Biochemist: The target is an odorant binding protein from Liriomyza, and the site is a largely helical surface where greasy side chains lie among lysines and acids. How does a nanobody cover the hydrophobic parts without burying an unpaired charge?

The target sequence is: MKFITFLLCAGAALAFVQCQDMPEKMKAIKEACQVESRASEDDIKAIAQGMPATSREGKCYHACFMKKLEVLSESGKLDAVKTKAFVSTLSQGNDLTTFMDIIDNCAPIEVEANHCEAASQYADCFTTMAKDKGVKLPRL

The starting nanobody is: EVQLVESGGGLVQAGGSLRLFCAASGFPFEYAEMAWLRQAPGKRREWVALIDVDGSTKYADSVKDRFTISRDNAKNTVSLQMNSLKPEDTAIYFCARVLLQIADLWGQGTQVTVSS

This is the structural model for those sequences.
């Protein structure tokens, strides 16, 4: 039996939990990151379709999104533990094992200090390894 | 199949103790943040306790110093030790997986009833 869990709204006990469901949280993150990055609609559409970001604004949109998912840390490094936690809710079975391997191989790569470029470098690593292993990356 | 199964609920007298267990299967438990929640009759579901992947914990003020959440990654289990139970602790207790501060998977729950 699985339960679709509704938001736990604020009461005295909810100081550490948001009153939101996951689809609404994803929408809020996308909107906040569009405002923060000033990415164009075309940049956002391309990223949603799995295309690499080509503009500075598009790369910064992607970095913002990864930070709000806790995949990219505030220091601009991939957080392997948080990334694995996130992916484990989107995939199962052999694909999940493959994604865990991809994360382990991409997390230690050297990236630029600029967080927008770093995010792009991690995305390229994920995409390249996913192609090599014959899997599709989970999309949000 | 991905699931959470709670157990250990029952009837207990005020001032007593009870230990709840949650068995997790179908996902890599060691990477998941876990929680206990409860729902009393006529009330909204509320957070009780949270345990992160590194073992750090948080508690609702109403249960702090009385309840202890723990995890065993070798057995894929989460436990809730409940001491000094009060009638207001009466509720259905749910084990949950947490992502981005949202519970995205729940068990069926286990009833805890504290009699005066």
């Amino acid at each position: 039996m699985k339960f679709i869990t509704f938001l736990l709204c604020a009461g005295a006990a909810l100081a550490f939990v948001q009153c939101q469901d996951m689809p609404e949280k994803m929408k809020a993150i996308k909107e906040a990151c569009q405002v923060e990055s000033r990415a164009s609609e075309d940049d956002i559409k391309a990223i949603a379709q799995g295309m690499p970001a080509t503009s500075r604004e598009g790369k910064c949109y992607h970095a913002c999104f990864m930070k709000k998912l806790e995949v990219l840390s505030e220091s601009g490094k991939l957080d392997a533990v948080k990334t694995k936690a996130f992916v484990s809710t989107l995939s199962q079975g052999n694909d999940l094992t493959t994604f865990m391997d991809i994360i382990d191989n991409c997390a230690p790569i050297e990236v630029e200090a600029n967080h927008c470029e770093a995010a792009s470098q991690y995305a390229d690593c994920f995409t390249t390894m996913a192609k090599d292993k014959g899997v599709k990356l989970p999309r949000l | 199949e991905v699931q959470l199964v709670e157990s250990g609920g029952g009837l207990v007298q005020a001032g007593g103790s009870l230990r709840l267990f949650c068995a997790a299967s179908g996902f890599p438990f060691e990477y998941a943040e876990m929680a206990w929640l409860r729902q009393a009759p006529g009330k909204r579901r509320e957070w009780v306790a949270l345990i992160d992947v590194d073992g750090s914990t948080k508690y609702a003020d109403s249960v702090k110093d009385r309840f202890t959440i723990s995890r065993d990654n070798a057995k894929n289990t989460v436990s809730l030790q409940m001491n000094s139970l009060k009638p207001e602790d009466t509720a259905i207790y749910f084990c949950a997986r947490v992502l981005l501060q949202i519970a995205d998977l729940w068990g069926q729950g286990t009833q805890v009833t504290v009699s005066s």

Structural biologist: The structures and binding effects here are all predictions from modelled interfaces, not measurements. Numbering is sequential along each chain, with no antibody scheme. Mutations are always in the nanobody, and the residues they contact belong to the target.

Biochemist: The first mutant combines Y31L and R97G. Tyr31 in CDR1 rests on Lys84, Ala85 and Met100, and Arg97 in CDR3 on Thr89. Where does it land relative to the start?

Structural biologist: Far below it in the prediction, with no reliable docking. Losing the ring could matter, as could a glycine loosening CDR3, but the two cannot be separated.

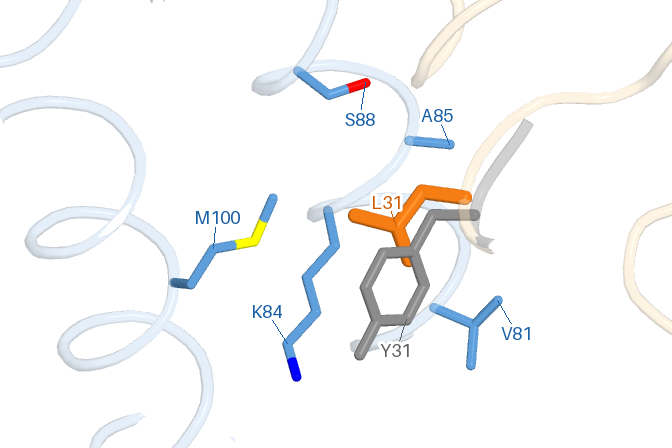
Y31L overlaid on the earlier pose near target Val81, Lys84, Ala85, Ser88 and Met100, with the old side chain gray, the new one orange and the target blue. These views use one predicted model apiece and draw its polar contacts as dashes; only those that persist from model to model count as bonds in the text.

Biochemist: Do V53T and A103P give the target a stronger partner? Val53 in CDR2 contacts Val81, while Ala103 in CDR3 grazes Thr5.

Structural biologist: Yes, a stronger predicted partner, and it becomes the current lead. Thr53 keeps Val81, and Pro103 has no lasting contact. The nanobody shifts, trading several contacts and gaining a hydrogen bond from Tyr31 to Lys84. Proline may stiffen the loop, though neither mutation earns the credit alone.

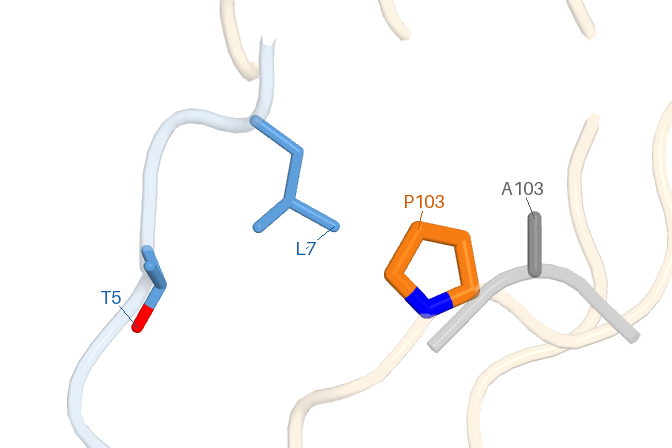
A103P with target Thr5 and Leu7.

Biochemist: What is expected of L100S with I102M? Both CDR3 residues contact Met22 and Lys25. Leu100 also reaches Leu69 and Glu70, with a backbone hydrogen bond to Lys25.

Structural biologist: Probably much diminished binding, and no convincing pose emerges. Serine would offer little to this hydrophobic patch, although the methionine may contribute too.

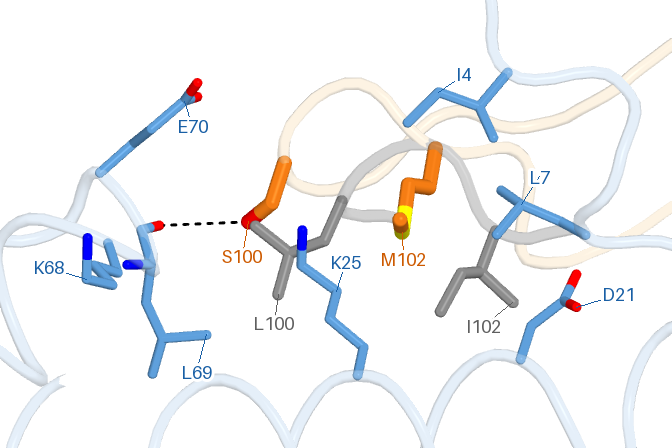
L100S and I102M with target Asp21, Lys25, Leu69 and Glu70.

Biochemist: Do Y31R and D52A strengthen or weaken the complex? Tyr31 contacts Lys84 and Met100, and Asp52 in CDR2 forms a salt bridge with Lys82.

Structural biologist: They weaken it sharply in the model, leaving the placement uncertain. Adding a positive charge and removing a negative one plausibly suits these two lysines poorly.

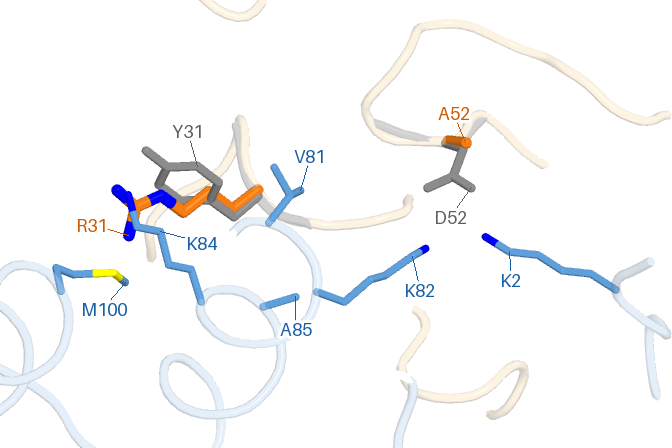
Y31R and D52A overlaid on the earlier pose near target Lys82, Lys84 and Met100.

Biochemist: Where does D52S with L100M land? Asp52 has that salt bridge, and Leu100 covers Met22, Lys25, Leu69 and Glu70.

Structural biologist: Below the current lead, as predicted. The pose moves, Ser52 has no persistent partner, and the new methionine keeps all of leucine's contacts except Glu70. Either loss could be responsible.

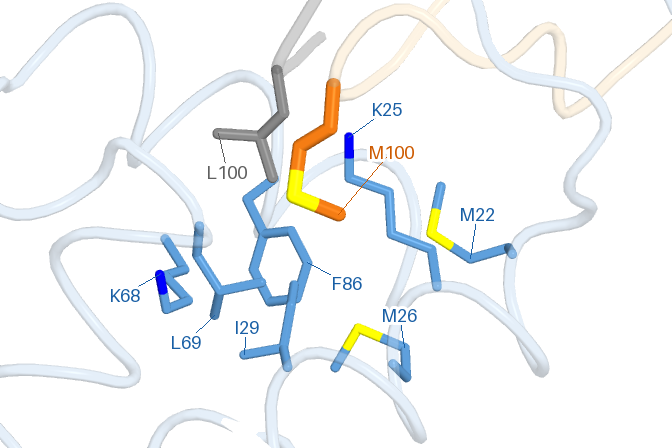
L100M with target Met22, Lys25 and Leu69.

Biochemist: Do L99M and D104E make a stronger partner? In CDR3, Leu99 sits against Met22, Ala85, Phe86 and Thr89, and Asp104 only brushes Thr89.

Structural biologist: Yes, the model favors this mutant, now the current lead. Met99 keeps the same four neighbors, while Glu104 and Arg97 settle against Thr89. The pose adjusts, costing hydrogen bonds to Lys25 and Glu70. Methionine's flexibility or glutamate's extra reach may improve the fit.

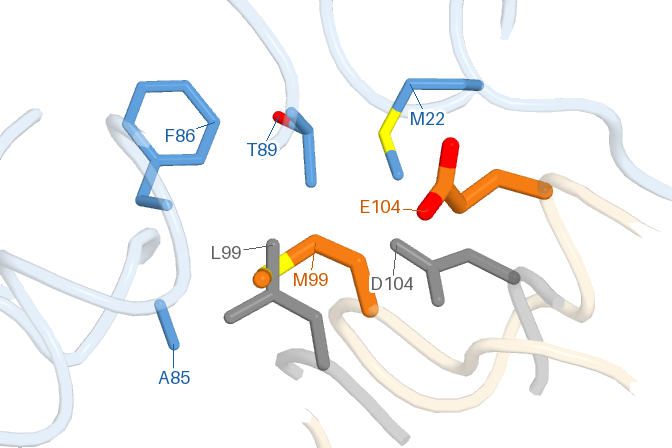
L99M and D104E with target Met22, Ala85, Phe86 and Thr89.

Biochemist: What is the expected outcome of Y31P with E104K? Tyr31 now lies on Val81, Lys84 and Ala85, hydrogen bonding to Lys84, and Glu104 meets Thr89.

Structural biologist: Probably far weaker binding, with no trustworthy pose. Proline removes the aromatic surface and constrains the backbone, while lysine reverses a charge. Either might disrupt docking.

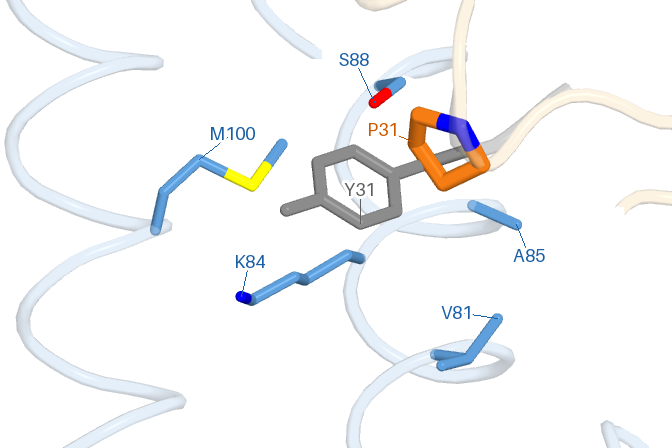
Y31P overlaid on the earlier pose near target Val81, Lys84 and Ala85.

Biochemist: Do L100V and I102Q strengthen or weaken it? Leu100 contacts Lys25, Leu69 and Glu70, and Ile102 spans Gln20, Asp21, Met22 and Lys25.

Structural biologist: They weaken the predicted complex, and the pose shifts. The shorter Val100 loses Glu70. Gln102 hydrogen bonds to the Gln20 backbone but gives up Asp21 and Met22. One polar bond apparently cannot repay the lost packing.

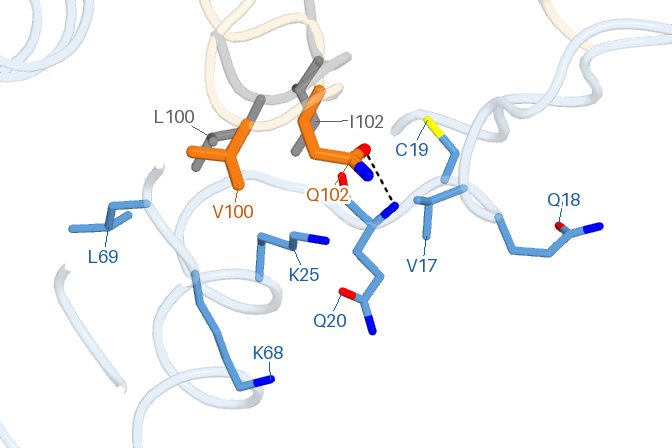
L100V and I102Q with target Gln20, Lys25 and Leu69.

Biochemist: Where does L100R alone land, replacing the leucine against Lys25, Leu69 and Glu70?

Structural biologist: Far below the current lead in the model, without a dependable pose. Glu70 might look like a partner for arginine, but Lys25 and Leu69 are there too. The spot seems to want a nonpolar group against the leucine and the charged residues' hydrocarbon stems.

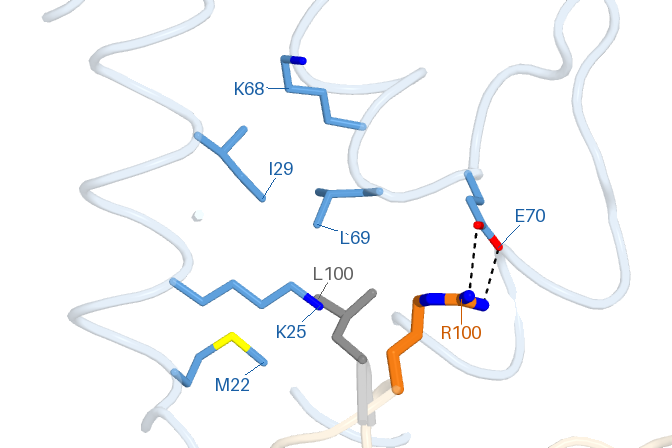
L100R with target Lys25, Leu69 and Glu70.

Biochemist: Does Y31F give a stronger partner? It removes the hydroxyl from the tyrosine that covers Val81, Lys84 and Ala85 and hydrogen bonds to Lys84.

Structural biologist: No, an equivalent one by prediction, so tyrosine stays. Phe31 leans on Lys84 and Met100 without the hydrogen bond, suggesting the ring matters more than its hydroxyl.

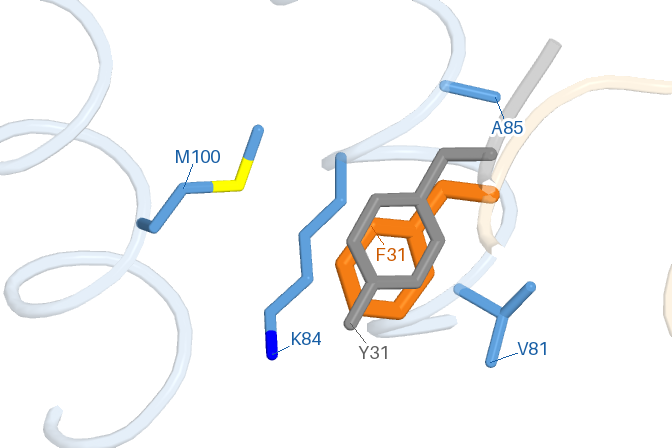
Y31F with target Val81, Lys84, Ala85 and Met100.

Biochemist: What is expected from Y31P with L100D, changing both the ring on Lys84 and the leucine on Lys25, Leu69 and Glu70?

Structural biologist: Probably greatly diminished binding, with no settled docking. The ring is gone, and aspartate would bring a charge beside Leu69 and the like-charged Glu70. The blame cannot be divided.

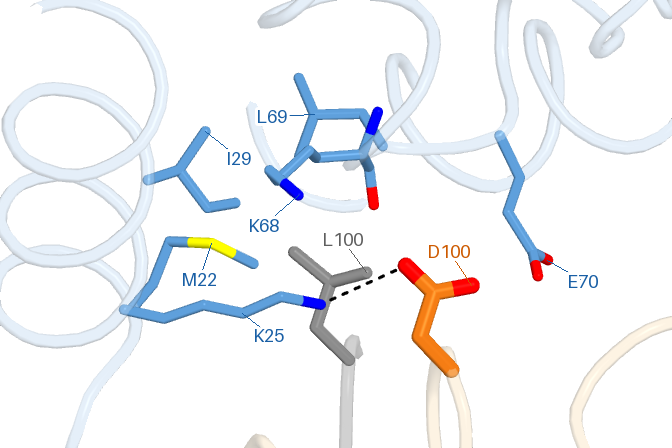
L100D with target Lys25, Leu69 and Glu70.

Biochemist: Do L100M and I102V strengthen or weaken the complex? Leu100 has those same three neighbors, and Ile102 covers Gln20 through Met22, plus Lys25.

Structural biologist: They are predicted to weaken it. The methionine contacts Met22 and Leu69, with a backbone hydrogen bond to Lys25, but misses Glu70. Val102 keeps only Asp21 and Met22. Both stay hydrophobic, so size and shape probably matter too.

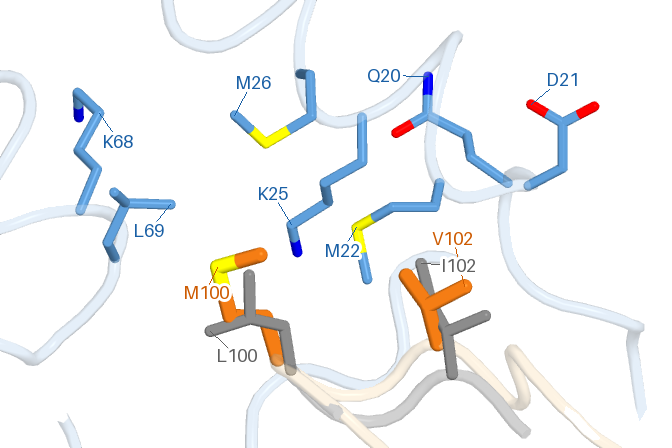
L100M and I102V with target Asp21, Met22, Lys25 and Leu69.

Biochemist: Where does G26T with I102L land? Gly26 in CDR1 has no regular contact, and Ile102 lies across Gln20, Asp21, Met22 and Lys25.

Structural biologist: On par in the prediction, so the current lead stands. Thr26 skims Gln92, Leu102 keeps all of isoleucine's partners, and Leu100 regains its backbone hydrogen bond to Lys25. An equally large hydrophobe seems acceptable at 102.

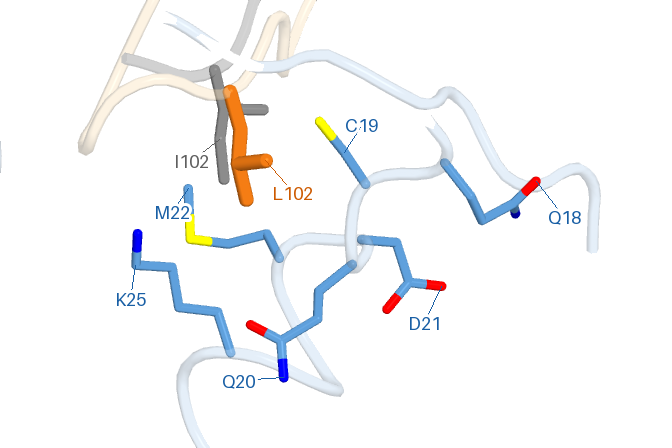
I102L with target Gln20, Asp21, Met22 and Lys25.

Biochemist: Do P28T and Y59I make a stronger partner? Pro28 in CDR1 nestles against Ser88 and Leu96, while Tyr59 in CDR2 just reaches Leu14.

Structural biologist: No, a much weaker one in the model. The nanobody shifts, Thr28 only grazes Ser88, Leu96 and Met100, and Ile59 holds no contact. Proline may supply both packing and loop shape, though Tyr59 could support the fold.

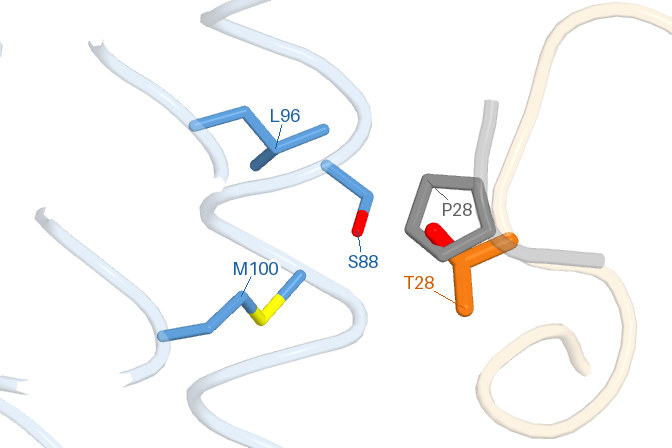
P28T with target Ser88, Leu96 and Met100.

Biochemist: What is the expected outcome of K58W with R97H? Lys58 in CDR2 contacts Leu14, and Arg97 contacts Thr89.

Structural biologist: Probably far poorer binding, with no credible pose. Rigid rings replace two flexible, charged chains, but those modest contacts hardly explain so large an effect.

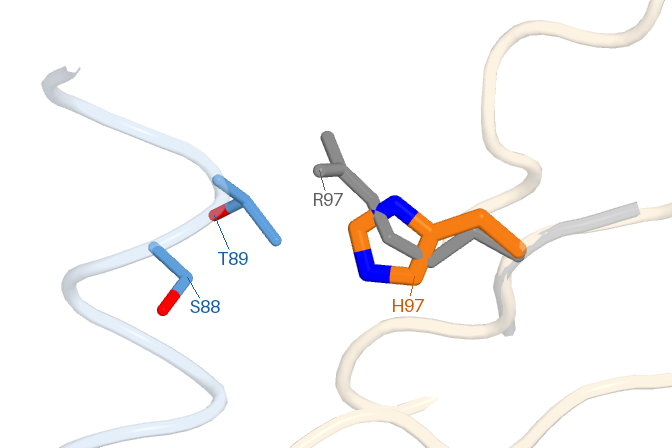
R97H overlaid on the earlier pose near target Ser88 and Thr89.

Biochemist: Do Q101T and P103L strengthen or weaken it? In CDR3, Gln101 lightly touches Gln18, Lys25 and Glu70, and Pro103 brushes Val17 and Gln18.

Structural biologist: They weaken it severely in the prediction, and docking becomes unreliable. Such faint contacts don't account for that. These residues may instead shape the loop that presents Leu100 and Ile102.

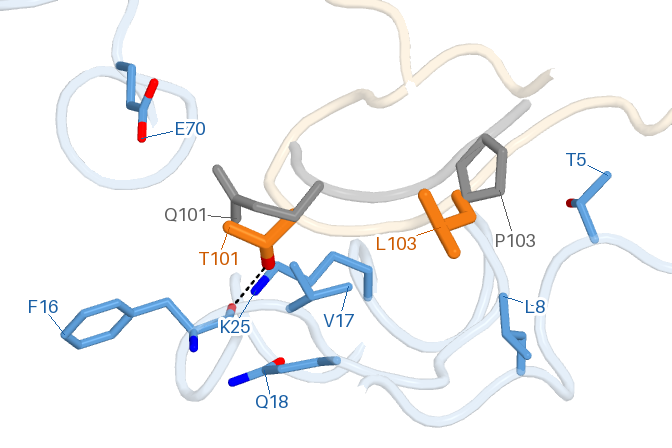
Q101T and P103L with target Val17, Gln18, Lys25 and Glu70.

Biochemist: Where does P28Q with Y59F land? Again, Pro28 sits on Ser88 and Leu96, and Tyr59 grazes Leu14.

Structural biologist: Far below the current lead, as modelled. Gln28 retains only Leu96, and Phe59 has no stable contact. In the shifted pose Gln101 hydrogen bonds to Glu70, but Tyr31 loses its bond to Lys84, and Arg97 and Glu104 leave Thr89. With so mild a change at 59, losing proline is the likelier cause, though not an isolated one.

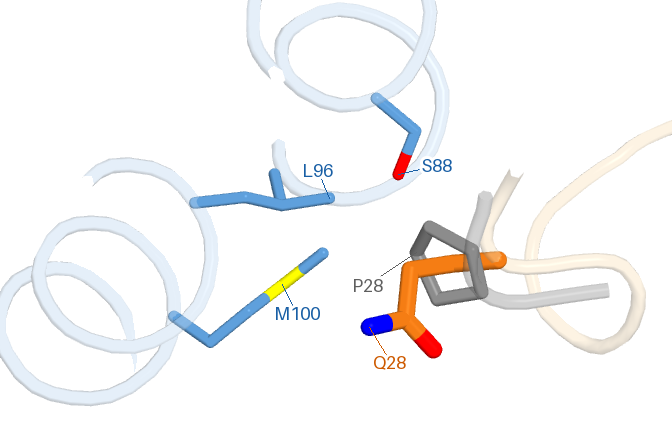
P28Q with target Ser88, Leu96 and Met100.

Biochemist: Does A32H give a stronger partner? Ala32 in CDR1 makes no consistent contact.

Structural biologist: Yes, a stronger predicted partner, and it becomes the current lead. His32 lies against Ala85 and hydrogen bonds to Ser88, although Arg97, Met99 and Glu104 all lose Thr89. The imidazole probably fills space that alanine cannot reach, adding packing and a polar bond together.

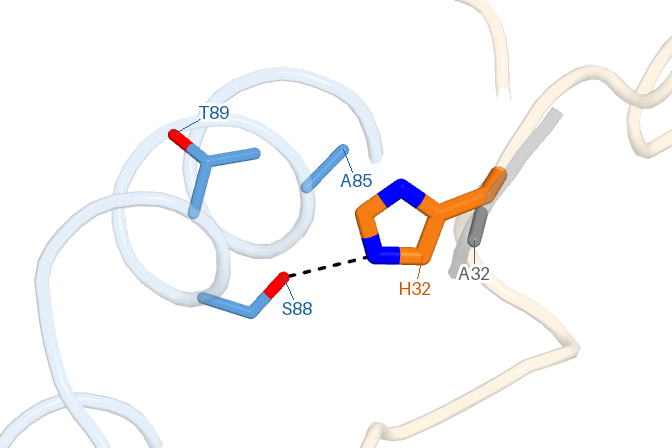
A32H with target Ala85, Ser88 and Thr89.

Biochemist: Which design is best overall?

Structural biologist: That one, carrying A32H, V53T, L99M, A103P and D104E. It is predicted to bind far better than the start, with a confidently modelled interface.

Its sequence is: EVQLVESGGGLVQAGGSLRLFCAASGFPFEYHEMAWLRQAPGKRREWVALIDTDGSTKYADSVKDRFTISRDNAKNTVSLQMNSLKPEDTAIYFCARVMLQIPELWGQGTQVTVSS

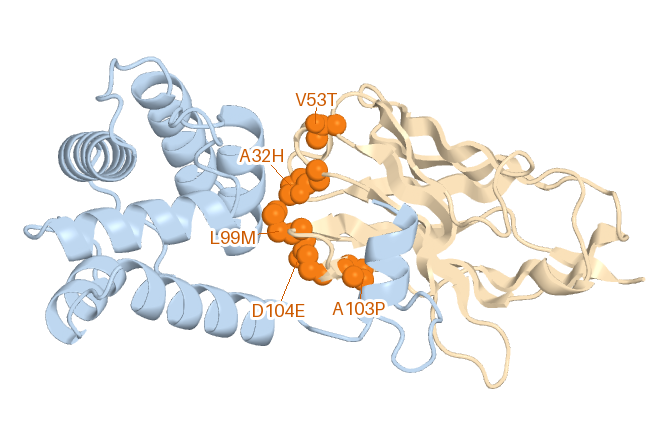
The final complex, with the target pale blue, the nanobody pale orange and side chains that differ from the start as orange spheres.

Biochemist: So what does this target want from a binder?

Structural biologist: The predictions favor two areas of close packing. In CDR1, they favor proline at 28 against the target's Ser88, Leu96 and Met100, an aromatic ring at 31 over Lys84, and histidine at 32 reaching Ala85 and Ser88. In CDR3, they favor methionine at 99 against Met22, Ala85 and Phe86, leucine at 100 against Lys25, Leu69 and Glu70, and isoleucine or leucine at 102 across Gln20 to Met22 and Lys25. Thr53, Pro103 and Glu104 accompany predicted gains, each only as half of a pair.

The clearest thing to avoid is arginine at binder position 100. Paired mutations also argue against losing the ring at 31, shrinking 100 or 102 or making them polar, and replacing Pro28, Asp52, Arg97 or the Gln101 and Pro103 combination. The modelled site prefers well-fitted nonpolar surfaces, with hydrogen bonds helping where they come with packing.